# Sequence edits in a minibinder against a Rufibacter CAP domain-containing protein

Target sequence: MPKLRYQYSKFILLLLMVIGCTPSYSQKFESDTYSKEELIKLNQTYIKVLREHRSKAAGMEVVVKFDTATMYTAHAFAYKLKAEGRIGHPPSNIINKYGVAEICQGLSADALKYYRDRNYEALARYVYMVFSFSPGHAKIQRSSKYLYIGVGCNNHAFVARLRDSPMPKELAESEKQKLSMHNF

Starting binder sequence: MTSKELMDEIDEYFDLFYAAIDAREASGDNNGKLTPEEKALLAKIIDLVRQLRKKDFGIDSDDGIFKI

Co-folded model of the target and the binder:
Amino acid sequence: MPKLRYQYSKFILLLLMVIGCTPSYSQKFESDTYSKEELIKLNQTYIKVLREHRSKAAGMEVVVKFDTATMYTAHAFAYKLKAEGRIGHPPSNIINKYGVAEICQGLSADALKYYRDRNYEALARYVYMVFSFSPGHAKIQRSSKYLYIGVGCNNHAFVARLRDSPMPKELAESEKQKLSMHNF
Amino acid sequence: MTSKELMDEIDEYFDLFYAAIDAREASGDNNGKLTPEEKALLAKIIDLVRQLRKKDFGIDSDDGIFKI
């Protein structure tokens, strides 16, 4: 995915202003994780959100599909980000290995409430909205090129990976195995 | 407005916002600055997001967080 070079620095600052409220949520939570079934529901909901926006822009119903293999790779990466305490992308050789576009965000206090409540629709719509404040992320979400979607999500990060074709299952096998340590 | 109605409006205004940017860039106007129309759309989006946060999270009197 090419980086959009925007001189919209106030655009990025407005994003921080809008979502910059940082209450100390970690003090009030036990550890929580989504089961596979819960993560699949989030995937289905986020895909519905993408489909609705893309269909409206196209003036016709468009296809957006869930890809389980892509989900495994995204979810494993969300846990790597959590373990490292950061938000970011892997090196380009890893992106190229999976053949994905990738967008990710940290869960704000607002999103974390939806996450913990298992309010998949509110969470999916809220993260879509947050991505929309970034022109590069918005372009990826709106692109008709990326029909196959997999989302990873924990209490730290929301990671969406997008492809123009299904991911070969064997490509995701290592990441699928890593997820067993999170009861996934 | 309900949280869903607010999210629906935010979505609509983002669609308008990016449609305006795309049209301007397609016409070759790519100076990296938002037009007055685009700024107004973004200001409306930010206002709607503030309303959503107030409704869902009770954050209505703490504007000091939003300094630039």

The site on the CAP domain-containing protein was largely helical. Target residues Y114, Y126, M129 and F133 offered packing surfaces, bordered by basic K56, R125 and R142 and acidic D110. The 68-residue binder met them mainly with two helices, followed by a C-terminal loop.

All structures and outcomes were computed, not measured, with each effect judged by comparing predicted interfaces. Every round edited the parent, the best design so far, and edits were discarded unless the variant replaced it.

## Round 1

F17M+F57I gave a far poorer predicted binder. On helix 2, F57 had lain against target D110, K113 and Y114, whereas the smaller, branched isoleucine reached only D110. M17, on helix 1, found target F11 in a shifted pose, but binder M7 lost its backbone hydrogen bond to target R125.

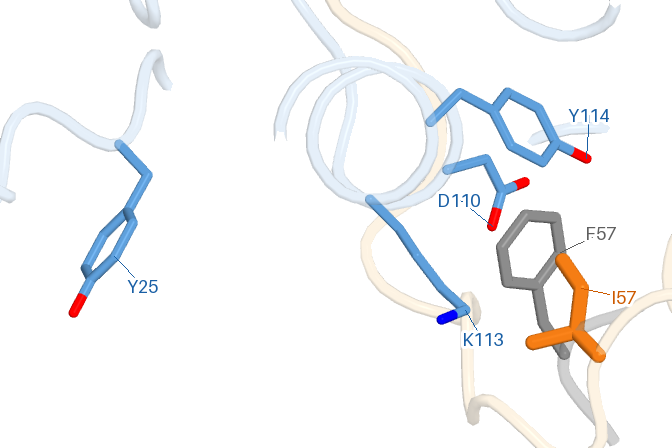
F57I beside target D110, K113 and Y114, with the old side chain gray, the new one orange and target residues blue. These views use one predicted model apiece and draw its polar contacts as dashes; the description keeps to bonds found in a majority of the models.

## Round 2

With Y18M+G32Y+K67F, binding became much less likely, by the model, and no reliable pose emerged. Y18, on helix 1, had hydrogen-bonded to the backbone of target S132 and packed against P135, A138 and R142. Methionine lacks both ring and hydroxyl, a plausible cost, while the two edited loop positions had made little contact.

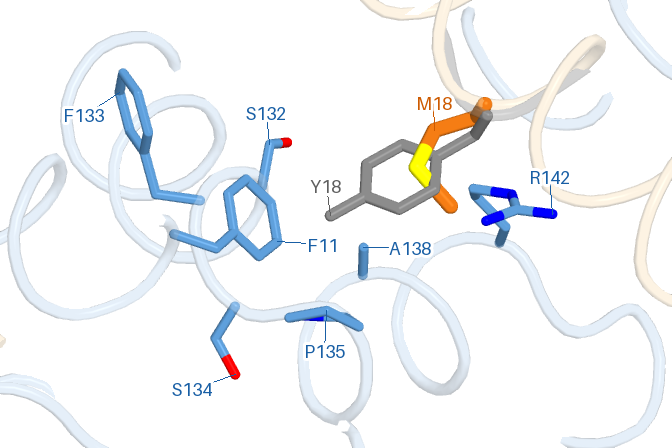
Y18M, overlaid on the parent's pose, near target S132, P135, A138 and R142.

## Round 3

M7K+D11E+I68T was expected to reduce affinity sharply. The complex could not be modelled with confidence. On helix 1, M7 had nestled among target Y114, A122 and R125, where lysine would bring like charges together. Glutamate kept the charge of D11 but may have been too long for its contacts with target H53 and R125.

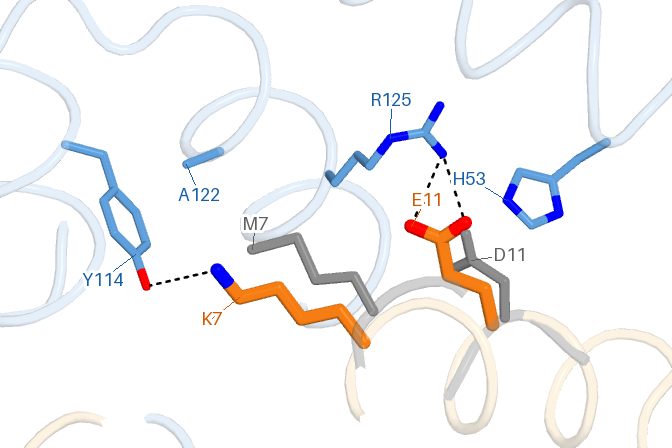
D11E and M7K with target H53, Y114, A122 and R125.

## Round 4

F14L+F17L+R53A produced a much poorer predicted binder, without a dependable pose. The edits removed the helix 1 ring of F14, which had rested on target S132 and F133, and the helix 2 salt bridge from R53 to target D110. Either loss could have mattered; F17 had no consistent contact.

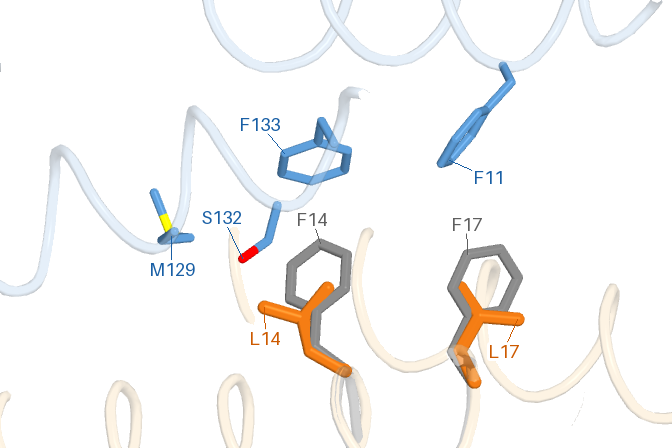
F14L and F17L, overlaid on the parent's pose, near target F11, M129, S132 and F133.

## Round 5

D8H+R50L+F66L left the design far less likely to bind, by the model. Its placement was uncertain. Histidine would give up the charge pairing of D8, on helix 1, with target R125, and leucine shrank a loop side chain that had touched target V18. R50 had no regular partner.

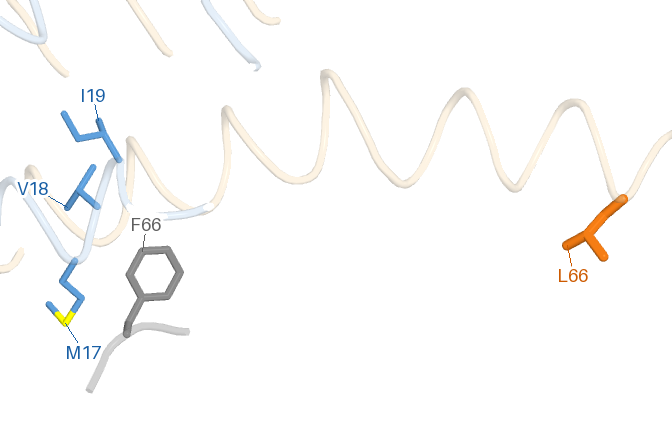
F66L, overlaid on the parent's pose, near target M17, V18 and I19.

## Round 6

A large drop in predicted affinity followed F14N+E25S+F66Y, and no convincing pose was found. Small, polar asparagine was probably a poor substitute for F14 against the ring of target F133. E25 had only grazed the target, while tyrosine added a hydroxyl to the nonpolar contact of F66.

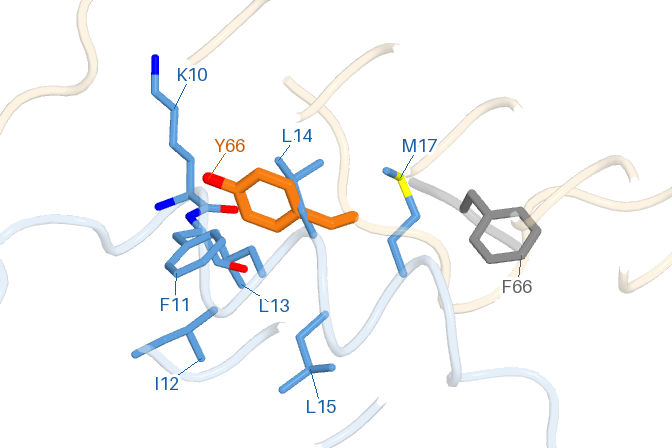
F66Y, overlaid on the parent's pose, near target F11, L14, L15 and M17.

## Round 7

K39R+F57R was a far poorer predicted binder. R57 formed a salt bridge with target D110 but gave up the packing on K113 and Y114, and position 39 stayed out of contact. As the pose moved, binder D11 lost its bridge to target R125 and binder D56 approached the like-charged target D110, perhaps outweighing the new attraction.

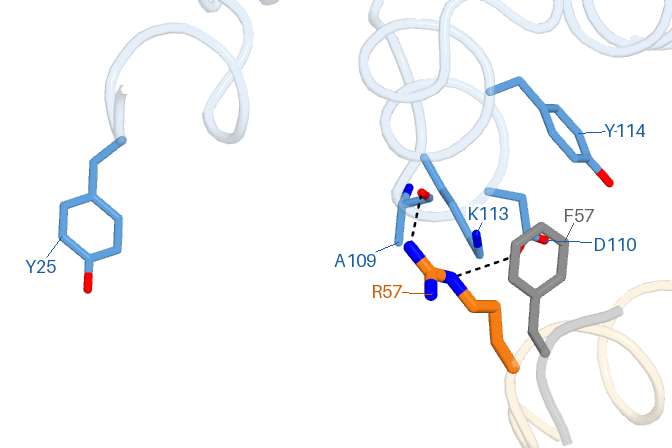
F57R with target A109, D110, K113 and Y114.

## Round 8

K4A+F14Y+V49F was expected to reduce affinity greatly and yielded no trustworthy pose. Alanine removed a positive charge near target R125, which should have helped. However, F14 and helix 2 residue V49 had both packed on target F133, and enlarging them together may have crowded that patch.

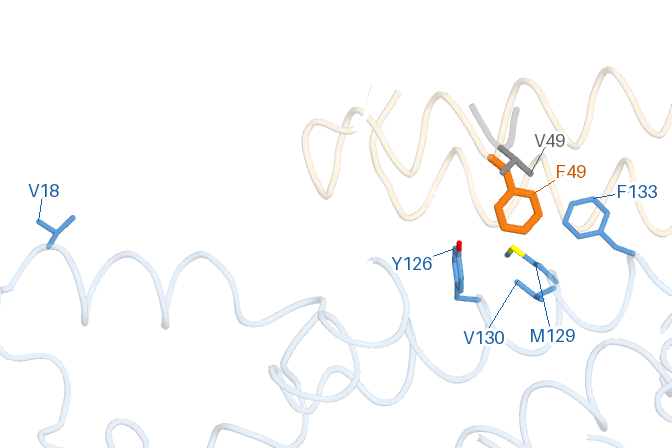
V49F with target Y126, M129, V130 and F133.

## Round 9

K4Q+M7F+F17Y was expected to enhance affinity and became the parent. Where K4 had faced target R125 with a like charge, neutral Q4 hydrogen-bonded to it. F7 packed on target A122, R125 and Y126, trading Y114 for Y126, and Y17 made no lasting contact. The shifted pose cost binder D8 and D11 their bridges to R125. Relieved repulsion and aromatic packing may both have compensated.

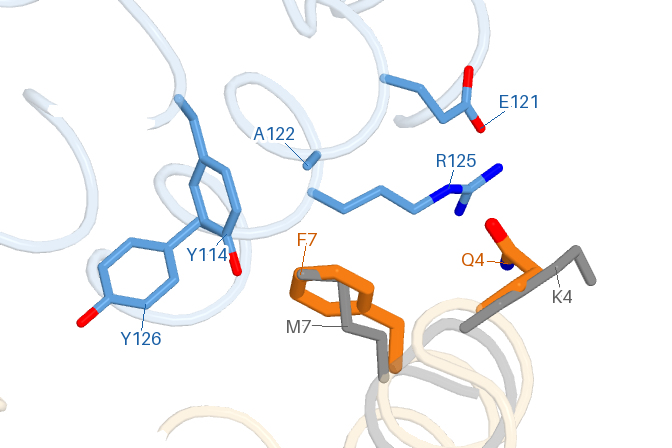
M7F and K4Q with target Y114, A122, R125 and Y126.

## Round 10

F7N+E12K+K67R made binding much less likely, by the model, and left the pose unresolved. Asparagine removed the ring at position 7, while E12K turned a helix 1 salt bridge with target K56 into a probable repulsion. Arginine was a milder change for K67, which in this parent lay against target L107 and S108.

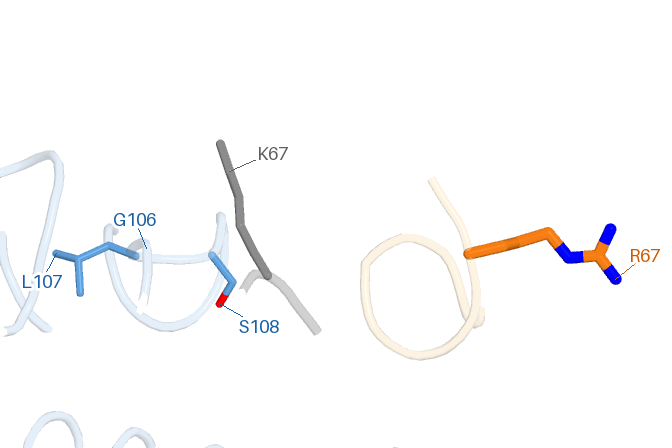
K67R, overlaid on the parent's pose, near target G106, L107 and S108.

## Round 11

F14W+D56T+K67L gave a much poorer predicted binder that could not be placed reliably. Tryptophan may have been too large for the seat of F14 on target S132 and F133. Threonine also replaced D56, the helix 2 hydrogen-bond partner of target Y114, and leucine shortened the loop side chain at 67.

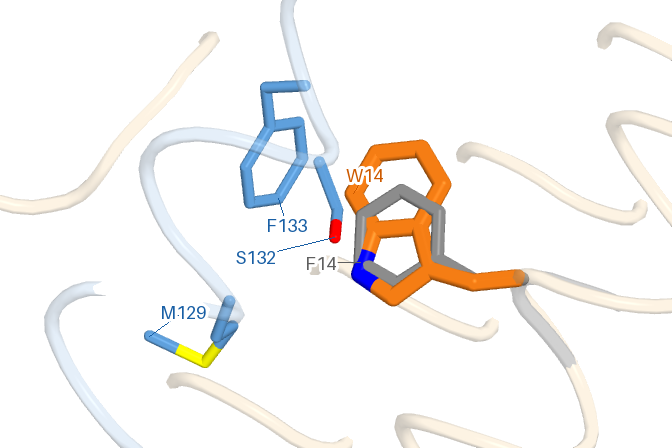
F14W, overlaid on the parent's pose, near target M129, S132 and F133.

## Round 12

N31G+F57N was more likely to bind, by the model, and was carried forward. N57 hydrogen-bonded to target D110 and still packed on D110 and K113, though not Y114. A small neutral amide may suit this charged edge better than phenylalanine, isoleucine or arginine. The pose shifted, adding a backbone hydrogen bond between binder K67 and target G106. Loop residue G31 made no steady contact, but an indirect contribution remained possible.

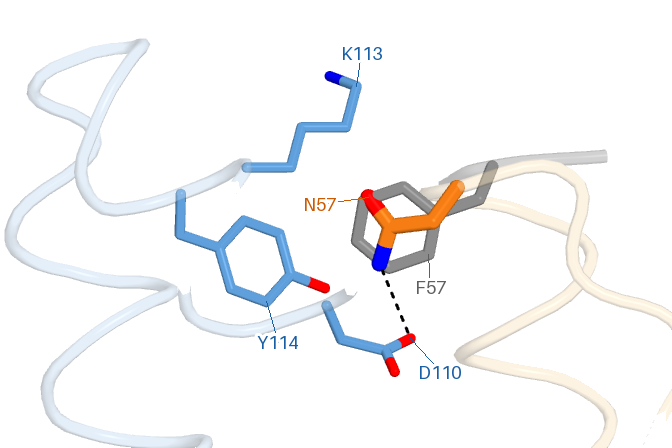
F57N with target D110, K113 and Y114.

## Round 13

K39E+N57F was expected to reduce affinity. The restored ring regained target Y114 but forfeited the hydrogen bond to D110. Since position 39 had no steady contact in either design, this supported a preference for asparagine at 57, although the charge reversal could have acted indirectly.

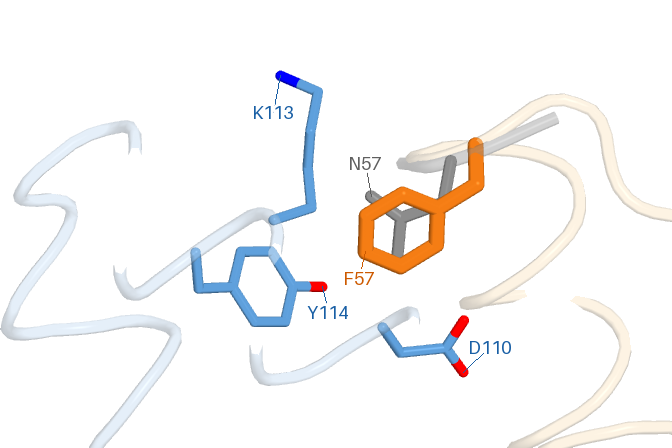
N57F with target D110, K113 and Y114, the parent overlaid on the new pose.

## Round 14

After R53A+K67I, the design was a far poorer predicted binder. Alanine scarcely reached target D110, which R53 had held through packing and a salt bridge. In the altered pose, I67 left target G106, L107 and S108 for V130, S134 and H137, losing the backbone hydrogen bond, and binder F66 left target F133. The new contacts apparently did not compensate.

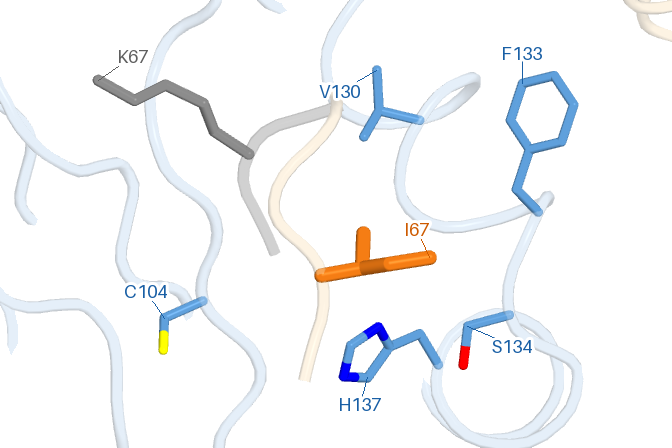
K67I with target V130, F133, S134 and H137, the parent overlaid on the new pose.

## Round 15

Q4E+K67W+I68S gave a better predicted binder and became the parent. W67 packed on target I87, G106 and L107, its broad ring plausibly suiting that surface. The backbone hydrogen bond at 67 disappeared, but another joined binder G64 to target A109. Binder D8 and D11 regained their bridges to target R125, although D11 lost its hydrogen bond to target H53. E4 only brushed R125 and S68 had no steady partner, yet neither could be excluded as a contributor.

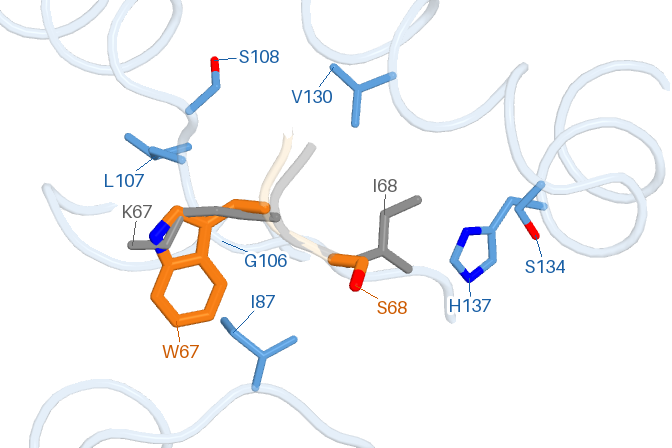
K67W and I68S with target I87, G106, L107 and S108.

## Round 16

D8V+D56P+G64N was expected to reduce affinity substantially. Each position lost its partner on the target: R125 for D8, Y114 for D56 and the A109 backbone for G64. Proline may also have distorted helix 2, and the pose shifted, drawing binder L42 and I46 off target F133.

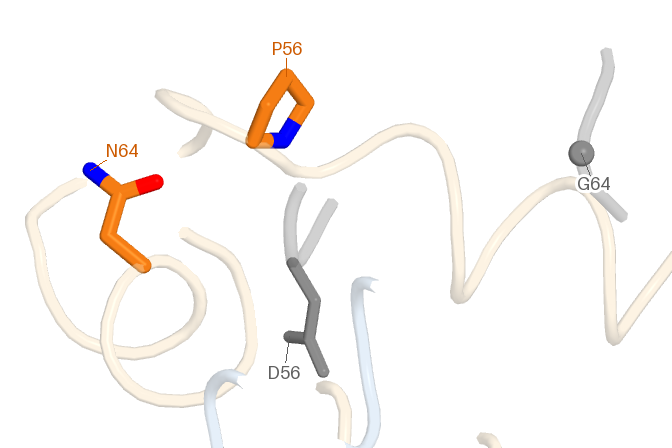
G64N and D56P, the parent overlaid on the new pose, with no target residue close enough to be drawn.

## Round 17

D11E+F14W+L52Y was far less likely to bind, by the model, with no credible pose. Every edit enlarged an interface side chain: D11 at target H53 and R125, F14 at target S132 and F133, and helix 2 residue L52 at target Y126. Crowding was a reasonable inference.

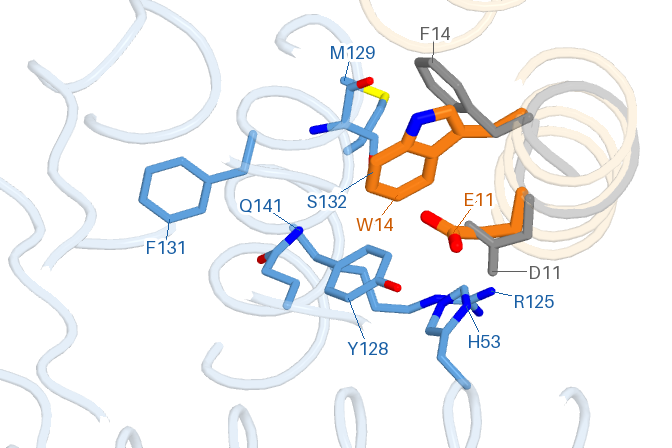
F14W and D11E, overlaid on the parent's pose, near target H53, R125, M129 and S132.

## Round 18

N57F+W67D+S68V gave a poorer predicted binder. Phenylalanine kept the packing of N57 but not its hydrogen bonds, which in this parent reached both target D110 and Y114. D67 lost the tryptophan's packing, V68 only skimmed target G106, and the backbone bond from binder G64 to target A109 was lost. Both regions probably contributed.

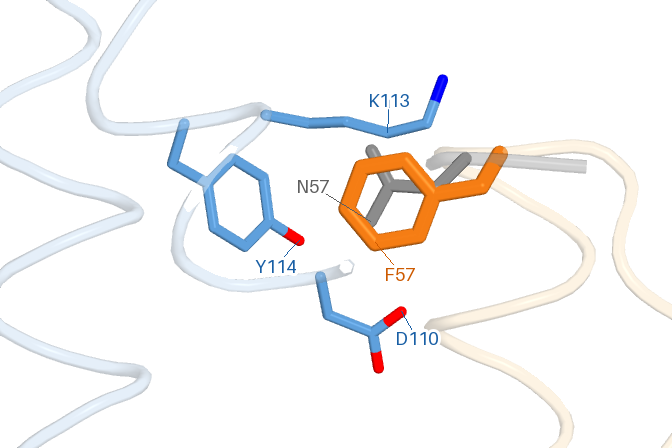
N57F with target D110, K113 and Y114.

## The final design and the target's preferences

The best design came from round 15 and carried K4E+M7F+F17Y+N31G+F57N+K67W+I68S. It was a far better predicted binder than the start, with a confidently modelled interface.

Final binder sequence: MTSEELFDEIDEYFDLYYAAIDAREASGDNGGKLTPEEKALLAKIIDLVRQLRKKDNGIDSDDGIFWS

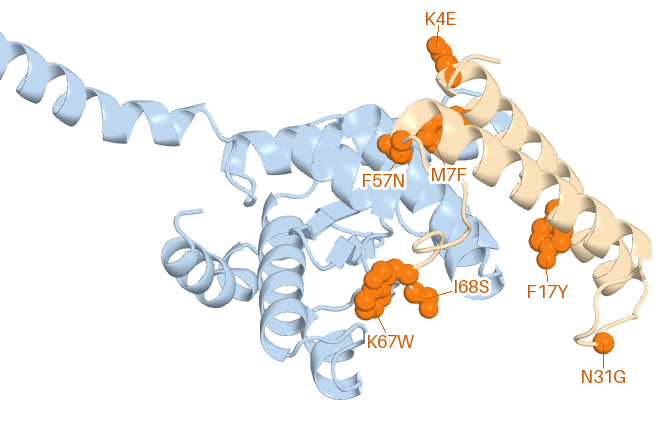
The final complex, with the target pale blue, the binder pale orange and side chains differing from the start as orange spheres.

Because edits always came in groups, preferences at single positions remained inferences. The predictions favored a nonpolar center, with binder I10, F14, L42, I45, I46, V49 and F66 covering target M129 and F133, and binder F7 and L52 against target Y126. Around it they favored binder acids facing target bases: D8 and D11 at R125, E12 and D15 at K56, and D22 at R142. Binder Y18 supplied a ring and a hydrogen bond at target S132.

At target D110 and Y114, the favored binder set was basic R53, acidic D56 and a neutral amide at 57. In the binder's loop, the predictions favored glycine at 64, bonded to the target A109 backbone, and tryptophan at 67, against target I87, G106 and L107. They argued against replacing F14 with anything tried, larger or smaller, against lengthening D11 or truncating R53, and against placing positive charge opposite target R125 or K56.